The target is PRTRC system protein E from Reichenbachiella sp., possibly a single domain of it.

Target sequence: MSDSKTNFFSQIMPFLEGQKLEIVLEKVGDKITVYTYPDWKVSDASKSEILPISFSATPELLDIGYFHKIAEPLDKSKQSALSIQQFEQSIERAKSQSELAKTEKSQKQKLIEAEGKEMIKAKDLIKEDKLRQAIAVLDKIIDADPKREDAKTLRKETAAQLLAKDGDMFATTKN

Starting nanobody, numbered sequentially like the target: DVQLVESGGGLVQPGGSLRLSCAASESIAGIYSLAWYRQGPGEQRELVAVISREGIPNYADSVKGRFTISRDNAKNMVYLLMSNLRPEDTAVYYCNRSWDGPWGQGTQVTVSS

Modelled complex:
């Protein structure tokens, strides 16, 4: 903006890596006051810790010296922002790990509760002499968790009761 | 901290040439901006020439076309080649990476017949 003949845009390119710069110009007498605002990717609270770089100079001095004036302060500001970003990322990873652990615990608890309810349902059906219905519920439990030896044992006992009880026993309900 | 030491000053006649050197104590490859300043007798220090990390130079109007700034990252050197020198170029010349200092001793250039 300030130097129409030169390499202003070429010189500003390194300062735009990974961020936006806002440059505000105000004429004050024979000088231009230039405020350079880096927009580092940090939280809004952390942004209040990142000060703009101000420089008041004649147009001639700005044409030759602007980037020389802002380079070191912007580099320091960038290094500060990178440190803040790393800190914010470590906090976010800790939060995500905690939330993931809570989510996994909740999902595991819901599965345990659901399987317990189905076992109670199967046992109640056996008490009501609804043996075929009980076998269907037990098969469902076994299909969902083939490691449930309690369900497999109860299924075998129930099937044996069905066969011993009355005539038309259907031992082929599930393979 | 990078330290910068100026040298190469001397007495020359009007129209003469001189090359100033600025030796860095550490690598300058990552230093985005390096500059030469000068301060004449009873005058304020003024910016003379600037060179970016990529080698893009900028010059004060008073020296444009006569002075050439360069940097050699392999040798950790910054140079100022001064040609067609005039009496008003008489000054202590300083090399610096920062607008506000700190400043070294500089190197005296005197242009006189």
């Amino acid at each position: 903006m300030s130097d129409s003949k030169t390499n202003f845009f070429s010189q500003i390119m390194p300062f735009l890596e990974g961020q936006k710069l806002e440059i505000v110009l105000e004429k004050v007498g024979d000088k231009i006051t230039v405020y350079t605002y880096p927009d580092w990717k940090v939280s809004d609270a952390s942004k209040s810790e990142i000060l703009p770089i101000s420089f008041s100079a004649t147009p001639e001095l700005l044409d030759i010296g602007y980037f020389h004036k802002i380079a070191e302060p912007l580099d320091k500001s960038k290094q500060s922002a990178l440190s803040i970003q790393q800190f914010e990322q470590s906090i976010e990873r800790a939060k995500s790990q905690s939330e993931l652990a809570k989510t996994e615990k909740s999902q595991k608890q819901k599965l345990i509760e659901a399987e317990g309810k189905e076992m109670i349902k199967a046992k109640d059906l056996i008490k009501e002499d609804k043996l075929r219905q009980a076998i269907a519920v037990l098969d469902k439990i076994i299909d969902a968790d083939p490691k449930r030896e309690d369900a497999k044992t109860l299924r075998k006992e129930t099937a044996a009761q069905l066969l011993a009880k009355d005539g038309d026993m259907f031992a082929t309900t599930k393979n | 901290d990078v330290q910068l030491v100026e040298s190469g000053g001397g007495l020359v006649q009007p129209g003469g040439s001189l090359r100033l050197s600025c030796a860095a104590s550490e690598s300058i490859a990552g230093i985005y901006s390096l500059a030469w300043y000068r301060q004449g007798p009873g005058e304020q220090r003024e910016l003379v020439a600037v060179i970016s990390r990529e080698g893009i130079p900028n010059y004060a109007d008073s020296v444009k076309g006569r002075f050439t700034i360069s940097r050699d990252n392999a040798k950790n050197m910054v140079y100022l080649l001064m040609s067609n020198l005039r009496p008003e170029d008489t000054a202590v010349y300083y090399c610096n990476r920062s607008w506000d200092g700190p400043w070294g001793q500089g190197t005296q250039v005197t242009v006189s017949s």

All structures and binding outcomes here are computed predictions, not measurements.

## Variant 1

The starting nanobody is the first reference. Its CDR2 residues Val50 and Asn58 rest against the target's His68 and Ile64, respectively. What do the replacements Val50Glu and Asn58Gly do?

Result: Predicted affinity falls sharply, and no reliable pose emerges. Burying a charge and removing a contacting side chain could each be costly.

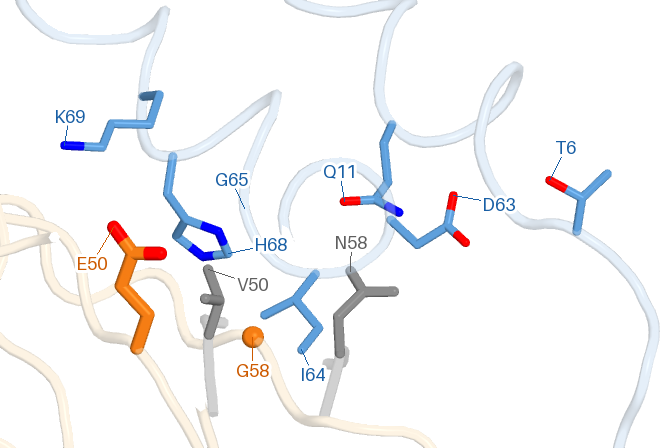
Val50Glu and Asn58Gly near target Ile64 and His68, with old side chains gray, new ones orange and target residues blue. Throughout, dashed lines are the polar contacts of just the one model drawn; the text follows the consensus of the predictions, so the two can differ.

## Variant 2

Binder Leu34 (CDR1) grazes target His68, while Ser98 (CDR3) grazes His68 and Glu72. How does Leu34Arg with Ser98Ala fare?

Result: Predicted binding is far weaker, with no dependable pose. Such faint contacts do not explain the loss; disturbed nanobody structure might.

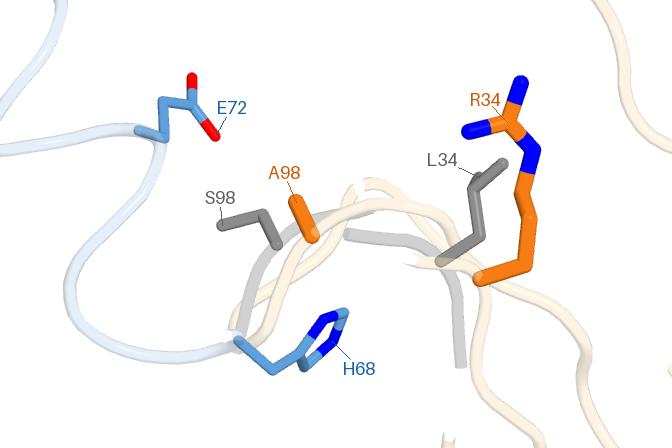
Leu34Arg and Ser98Ala beside target His68 and Glu72.

## Variant 3

Tyr32 in CDR1 lies against the target's Pro14, Phe15 and Ala71. What follows from Tyr32Trp together with Ser98Pro, at the edge of target His68 and Glu72?

Result: The variant is predicted to bind much worse and cannot be placed confidently. Tryptophan may crowd the patch, or proline may distort CDR3.

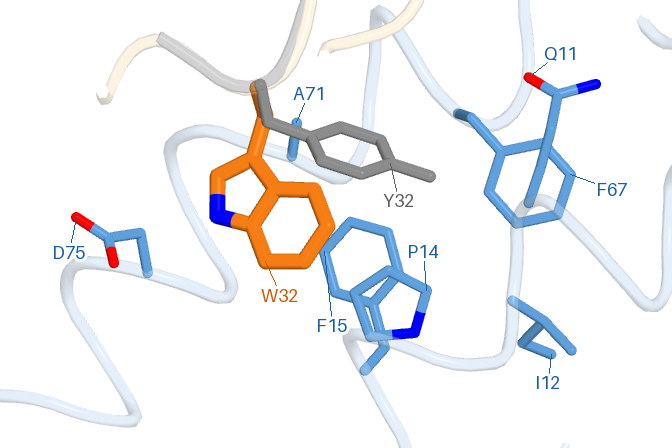
Tyr32Trp laid onto the reference pose, near target Pro14, Phe15 and Ala71.

## Variant 4

Tyr59 in CDR2 only brushes target Ile64, as Ser98 does His68 and Glu72. What happens with Tyr59Phe and Ser98Ala?

Result: The predicted effect is strongly negative, and the pose is uncertain. Each replacement removes just a hydroxyl, but the recurring losses cast suspicion on changing Ser98.

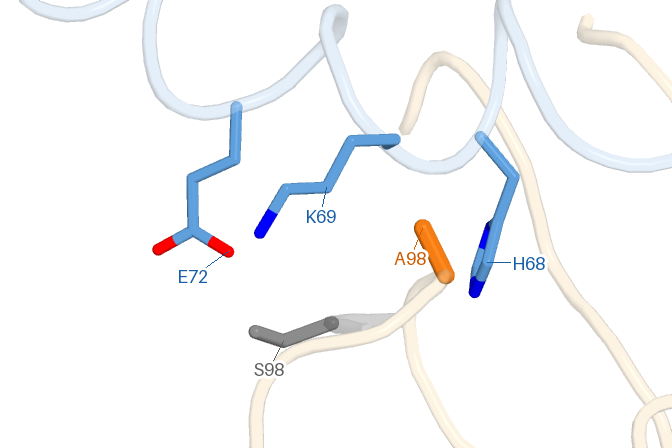
Ser98Ala laid onto the reference pose, near target His68, Lys69 and Glu72.

## Variant 5

Tyr32 covers target Pro14, Phe15 and Ala71, and Ser52 in CDR2 hardly reaches Gln11. What do Tyr32Leu and Ser52Asn do?

Result: Predicted affinity rises, and this variant becomes the reference. Leu32 retains target Pro14 and Phe15, while Asn52 hydrogen-bonds to the backbone of Ser10 and Gln11. Binder Val50, Arg53 and Asn58 gain contacts with target Ile64, Pro14 and Asn7, respectively. A compact hydrophobe and a longer polar side chain may seat the loops better, though their contributions cannot be separated.

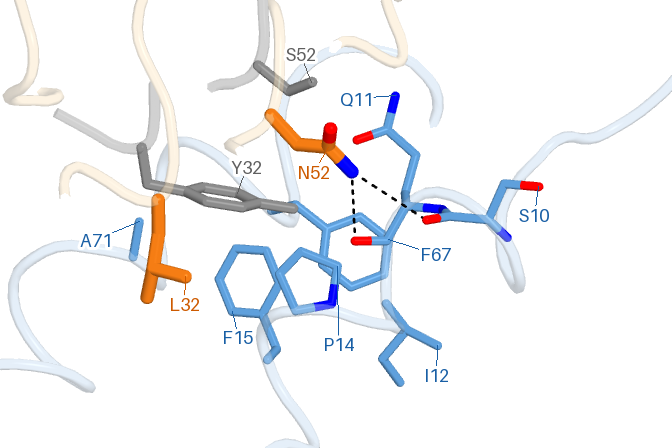
Tyr32Leu and Ser52Asn with target Ser10, Gln11, Pro14 and Phe15.

## Variant 6

Ser33 in CDR1 touches and hydrogen-bonds to target His68. Trp99 in CDR3 spans target Phe55, Leu61, Gly65, His68 and Lys69. How do Ser33Tyr and Trp99Tyr fare?

Result: Predicted binding is much weaker. Tyr33 reaches target Gln11, Phe15 and Phe67 but loses the His68 hydrogen bond, and Tyr99 gives up Gly65 and His68. Binder Leu32 and Arg53 also leave target Pro14, suggesting a displaced interface.

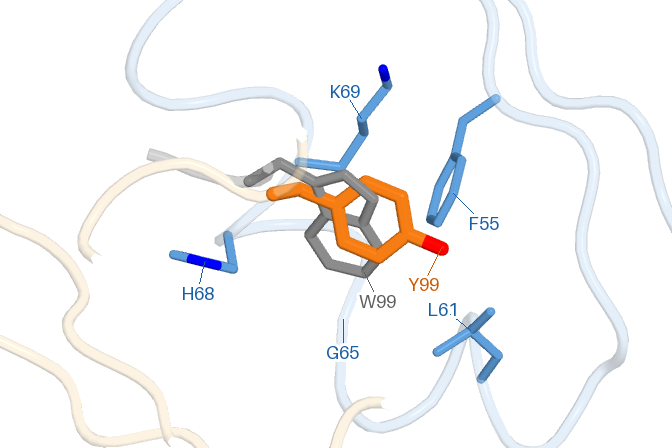
Trp99Tyr with target Phe55, Leu61, Gly65, His68 and Lys69.

## Variant 7

Ala35 in CDR1 sits against target His68, and the backbone of Pro57 in CDR2 hydrogen-bonds to Asn7. What is the effect of Ala35Tyr with Pro57Val?

Result: Predicted affinity drops steeply, leaving no trustworthy pose. Tyrosine may not fit, and losing proline may loosen CDR2.

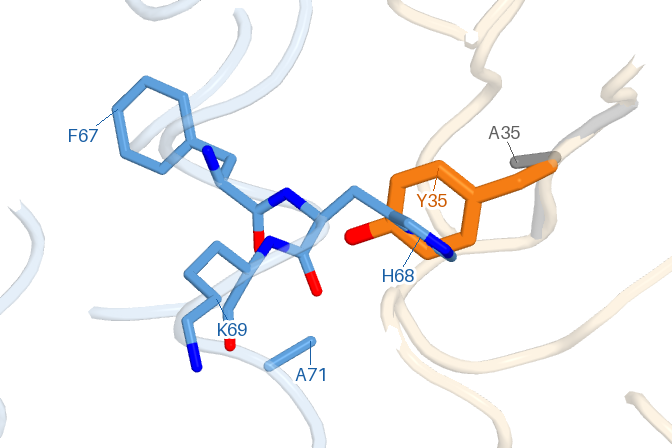
Ala35Tyr laid onto the reference pose, near target Phe67 and His68.

## Variant 8

Ser33 hydrogen-bonds to target His68, which also belongs to the broad patch under Trp99. What about Ser33Ala and Trp99Met?

Result: This pair is predicted to bind worse. Ala33 touches target His68 without a hydrogen bond, and Met99 loses Leu61 and His68. New backbone hydrogen bonds from binder Asn96 and Arg97 to that histidine apparently do not compensate.

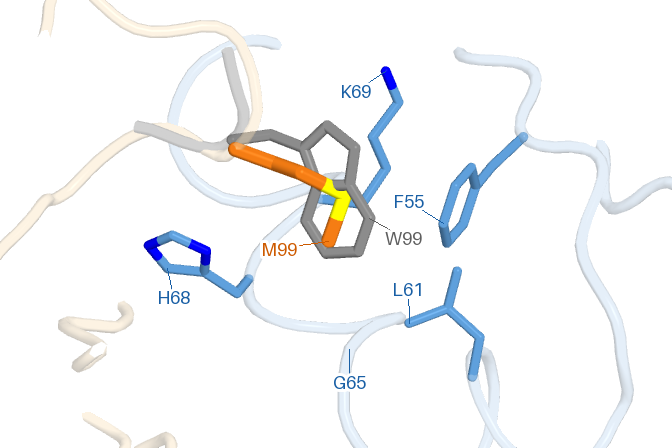
Trp99Met with target Phe55, Leu61, Gly65, His68 and Lys69.

## Variant 9

Ala35 contacts target His68, and in the current reference Ser98 hydrogen-bonds to Glu72. What do Ala35Val and Ser98Thr do?

Result: The predicted effect is large and negative, with no reliable pose. Both add branching close to the backbone, where there may be little room.

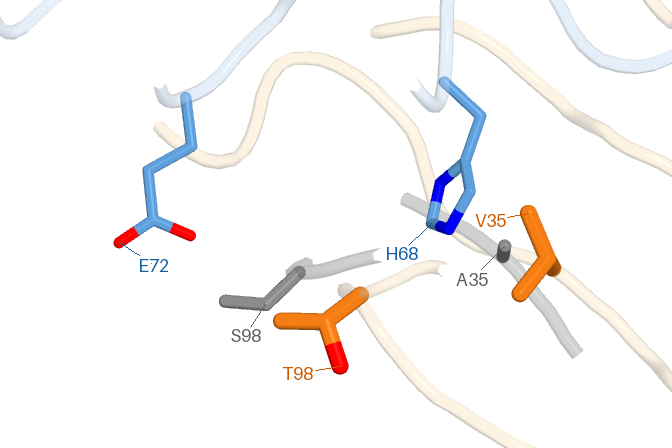
Ala35Val and Ser98Thr near target His68 and Glu72.

## Variant 10

Leu32 rests on target Pro14 and Phe15, while Leu34 skims His68. How do Leu32His and Leu34Val compare?

Result: Predicted binding is weaker. His32 contacts target Ala71 instead, and Val34 remains peripheral. Binder Ser33 and Tyr37 stop packing against target His68. The more polar histidine probably suits the Pro14 and Phe15 surface less well.

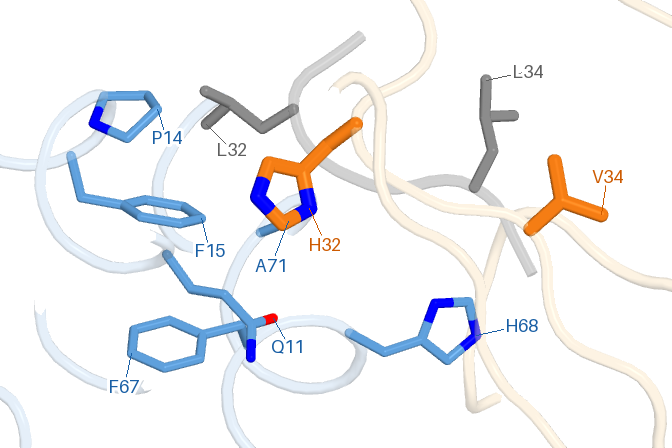
Leu32His and Leu34Val near target Pro14, Phe15, His68 and Ala71.

## Variant 11

Tyr59 grazes target Ile64, and Arg97 in CDR3 grazes His68 and Glu72. What follows from Tyr59Asn and Arg97Phe?

Result: Predicted affinity is essentially unchanged, and the reference stays. Both new side chains remain marginal, which may explain the tolerance, although binder Asn58 loses its hydrogen bond to target Asn7.

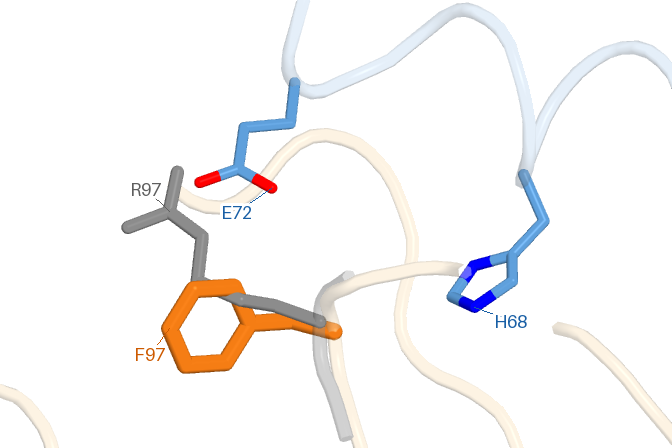
Arg97Phe beside target His68 and Glu72.

## Variant 12

Binder Ser33 and Ser98 hydrogen-bond to target His68 and Glu72, respectively. What happens with Ser33Asn and Ser98Gln?

Result: The variant is predicted to bind far worse, and its pose is unresolved. Amides can hydrogen-bond too, but may be too long for these sites.

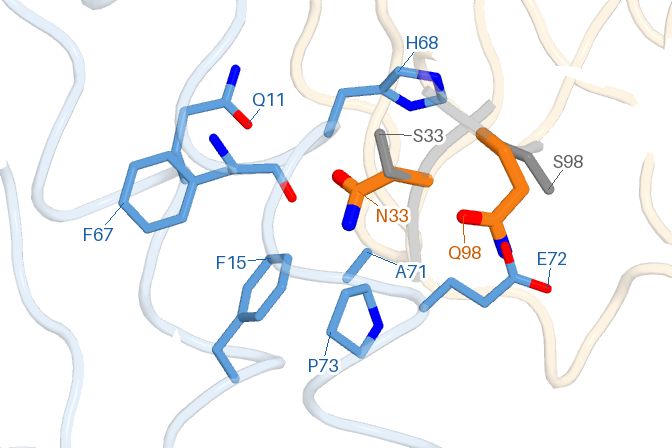
Ser33Asn and Ser98Gln laid onto the reference pose, near target His68 and Glu72.

## Variant 13

Trp99 covers the target from Phe55 to Lys69, and its CDR3 neighbor Asp100 now only brushes Lys69. How do Trp99Tyr and Asp100Lys fare?

Result: Predicted affinity falls. Tyr99 keeps only target Lys69, and Lys100 finds no steady partner. Reduced coverage is a likely cause, perhaps compounded by placing a positive charge near that target lysine.

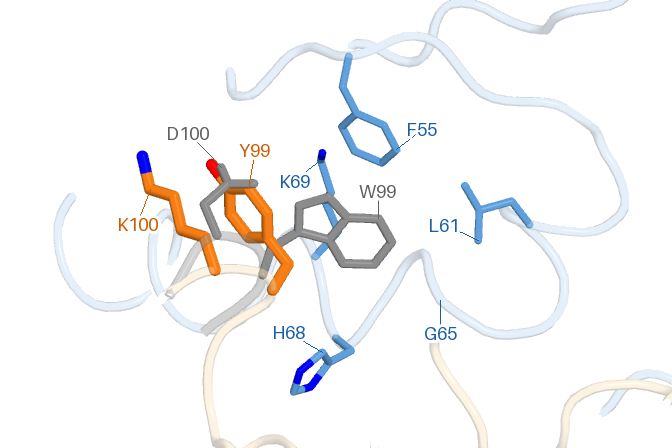
Trp99Tyr and Asp100Lys near target Phe55, Leu61, His68 and Lys69.

## Variant 14

Leu32 contacts target Pro14 and Phe15. Asn58 lies against target Ile64 and hydrogen-bonds to Asn7 and the Asp63 backbone. What do Leu32Ala and Asn58Ser do?

Result: Predicted binding is far weaker. Ala32 merely grazes target Ala71, and Ser58 keeps Ile64 but neither hydrogen bond. Both seem too short. Binder Arg53 also loses its salt bridge to target Glu17.

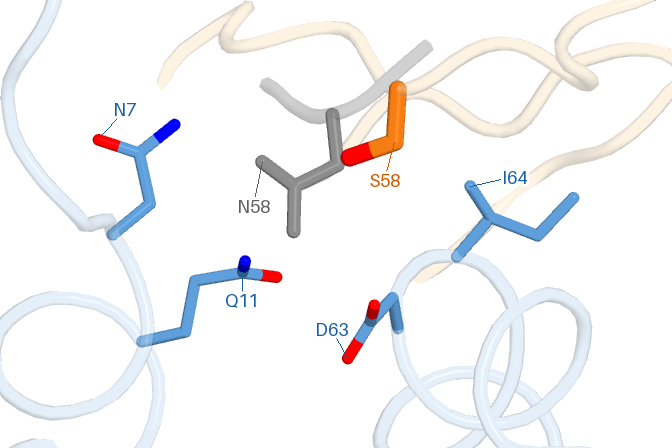
Asn58Ser with target Asn7, Asp63 and Ile64.

## Variant 15

With Leu32 on target Pro14 and Phe15, and Tyr59 at the fringe of Ile64, what is the effect of Leu32Met and Tyr59Gly?

Result: The predicted effect is negative. Met32 keeps both contacts and Gly59 stays peripheral, but binder Tyr37, Arg53 and Ile56 lose packing, and binder Asp61 approaches the like-charged target Glu60. Added flexibility may let the interface shift.

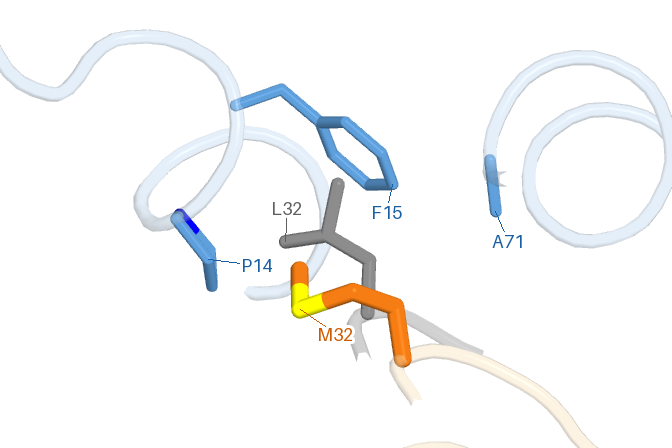
Leu32Met with target Pro14, Phe15 and Ala71.

## Variant 16

Leu32 meets target Pro14 and Phe15, while Asn58 engages Asn7, Asp63 and Ile64. How does the pair Leu32Trp and Asn58Tyr fare?

Result: Predicted affinity falls a long way. Trp32 adds target Ala71, and Tyr58 trades its hydrogen bonds to Asn7 and Asp63 for one to Gln11. Binder Tyr37, Val50 and Arg53 lose packing, so the large rings may push their surroundings out of place.

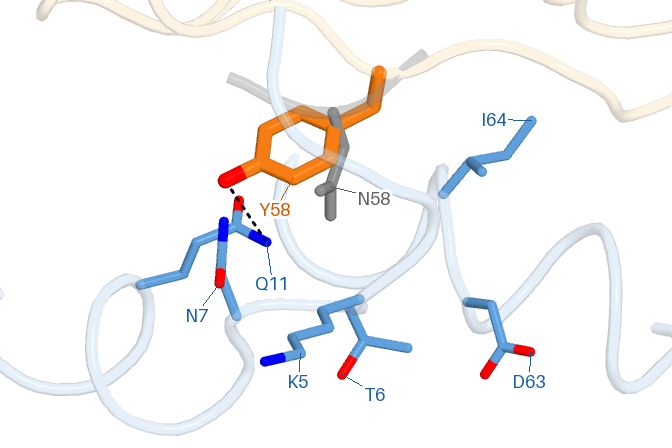
Asn58Tyr with target Asn7, Gln11, Asp63 and Ile64.

## Variant 17

Arg53 in CDR2 leans on target Pro14 and forms a salt bridge with Glu17; Tyr59 skims Ile64. What do Arg53His and Tyr59Met do?

Result: Predicted binding is weaker. Met59 remains marginal, and His53 keeps target Pro14 but loses the salt bridge, probably because histidine is shorter and mostly uncharged.

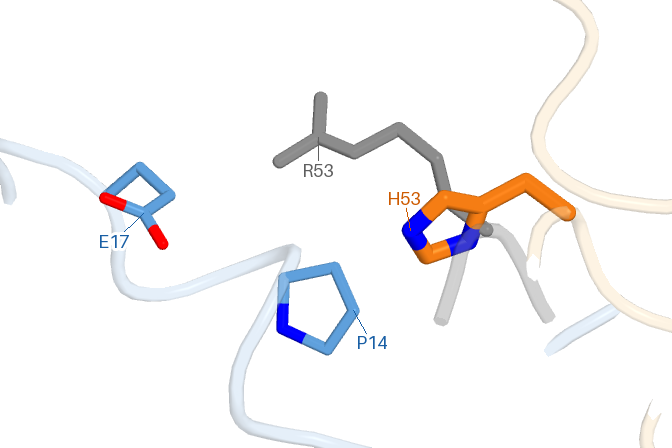
Arg53His with target Pro14 and Glu17.

## Variant 18

Arg53 contacts target Pro14 and Glu17, and Tyr59 brushes Ile64. What follows from Arg53Lys and Tyr59Phe?

Result: This variant is predicted to bind better and becomes the reference. Lys53 preserves both the packing and the salt bridge, and Phe59 stays peripheral, so the contacts do not explain the gain. Phe59 was also in variant 4, which further implicates Ser98Ala there, albeit in a different background.

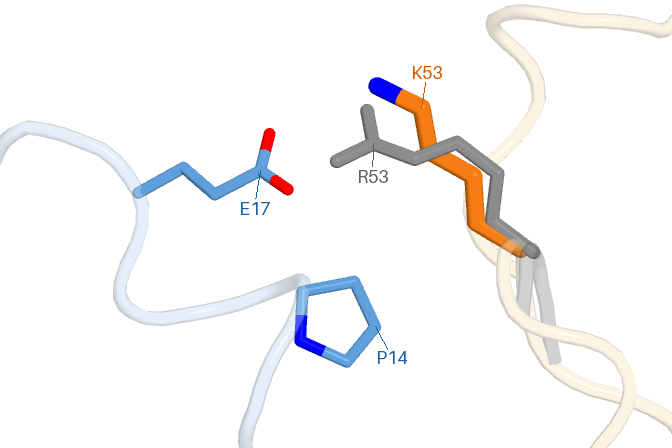
Arg53Lys with target Pro14 and Glu17.

## What the target wants

Variant 18 is the best design overall, carrying Tyr32Leu, Ser52Asn, Arg53Lys and Tyr59Phe. It has a confidently modelled interface and is predicted to bind far better than the starting nanobody.

Final sequence: DVQLVESGGGLVQPGGSLRLSCAASESIAGILSLAWYRQGPGEQRELVAVINKEGIPNFADSVKGRFTISRDNAKNMVYLLMSNLRPEDTAVYYCNRSWDGPWGQGTQVTVSS

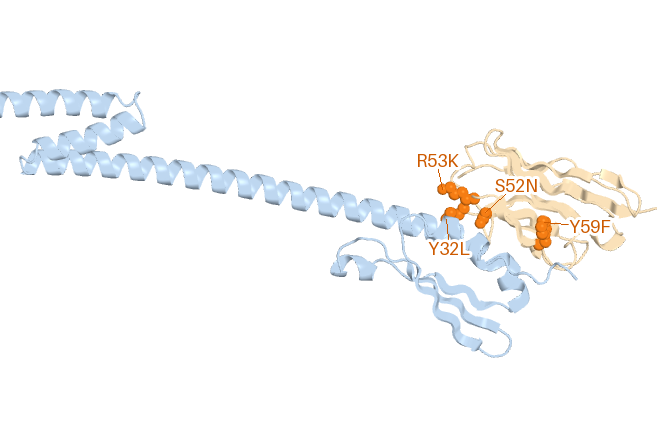
The final complex, with the target pale blue, the binder pale orange and side chains that differ from the start as orange spheres.

Because replacements came in pairs, preferences at single positions are inferences. The predictions favor surrounding target His68 with small binder residues, Ser33, Ala35 and Val50, alongside a hydrogen bond from framework Tyr37. In CDR3 they favor Ser98, bonded to target His68 and Glu72, and the broad ring of Trp99 across Phe55, Leu61, Gly65, His68 and Lys69.

On the target's Pro14 and Phe15, they favor a medium-sized hydrophobe, leucine, at binder position 32. In CDR2 they favor Asn52 for the target's Ser10 and Gln11 backbone, Asn58 for Asn7 and Asp63, and a long, positive side chain at 53 for Glu17. Binder positions 59 and 97 appear more tolerant, though glycine and methionine at 59 accompanied losses.

The predictions argue against extra bulk at binder positions 33 and 35, anything smaller than tryptophan at 99, alanine or tryptophan at 32, and replacing Asn58 or Ser98.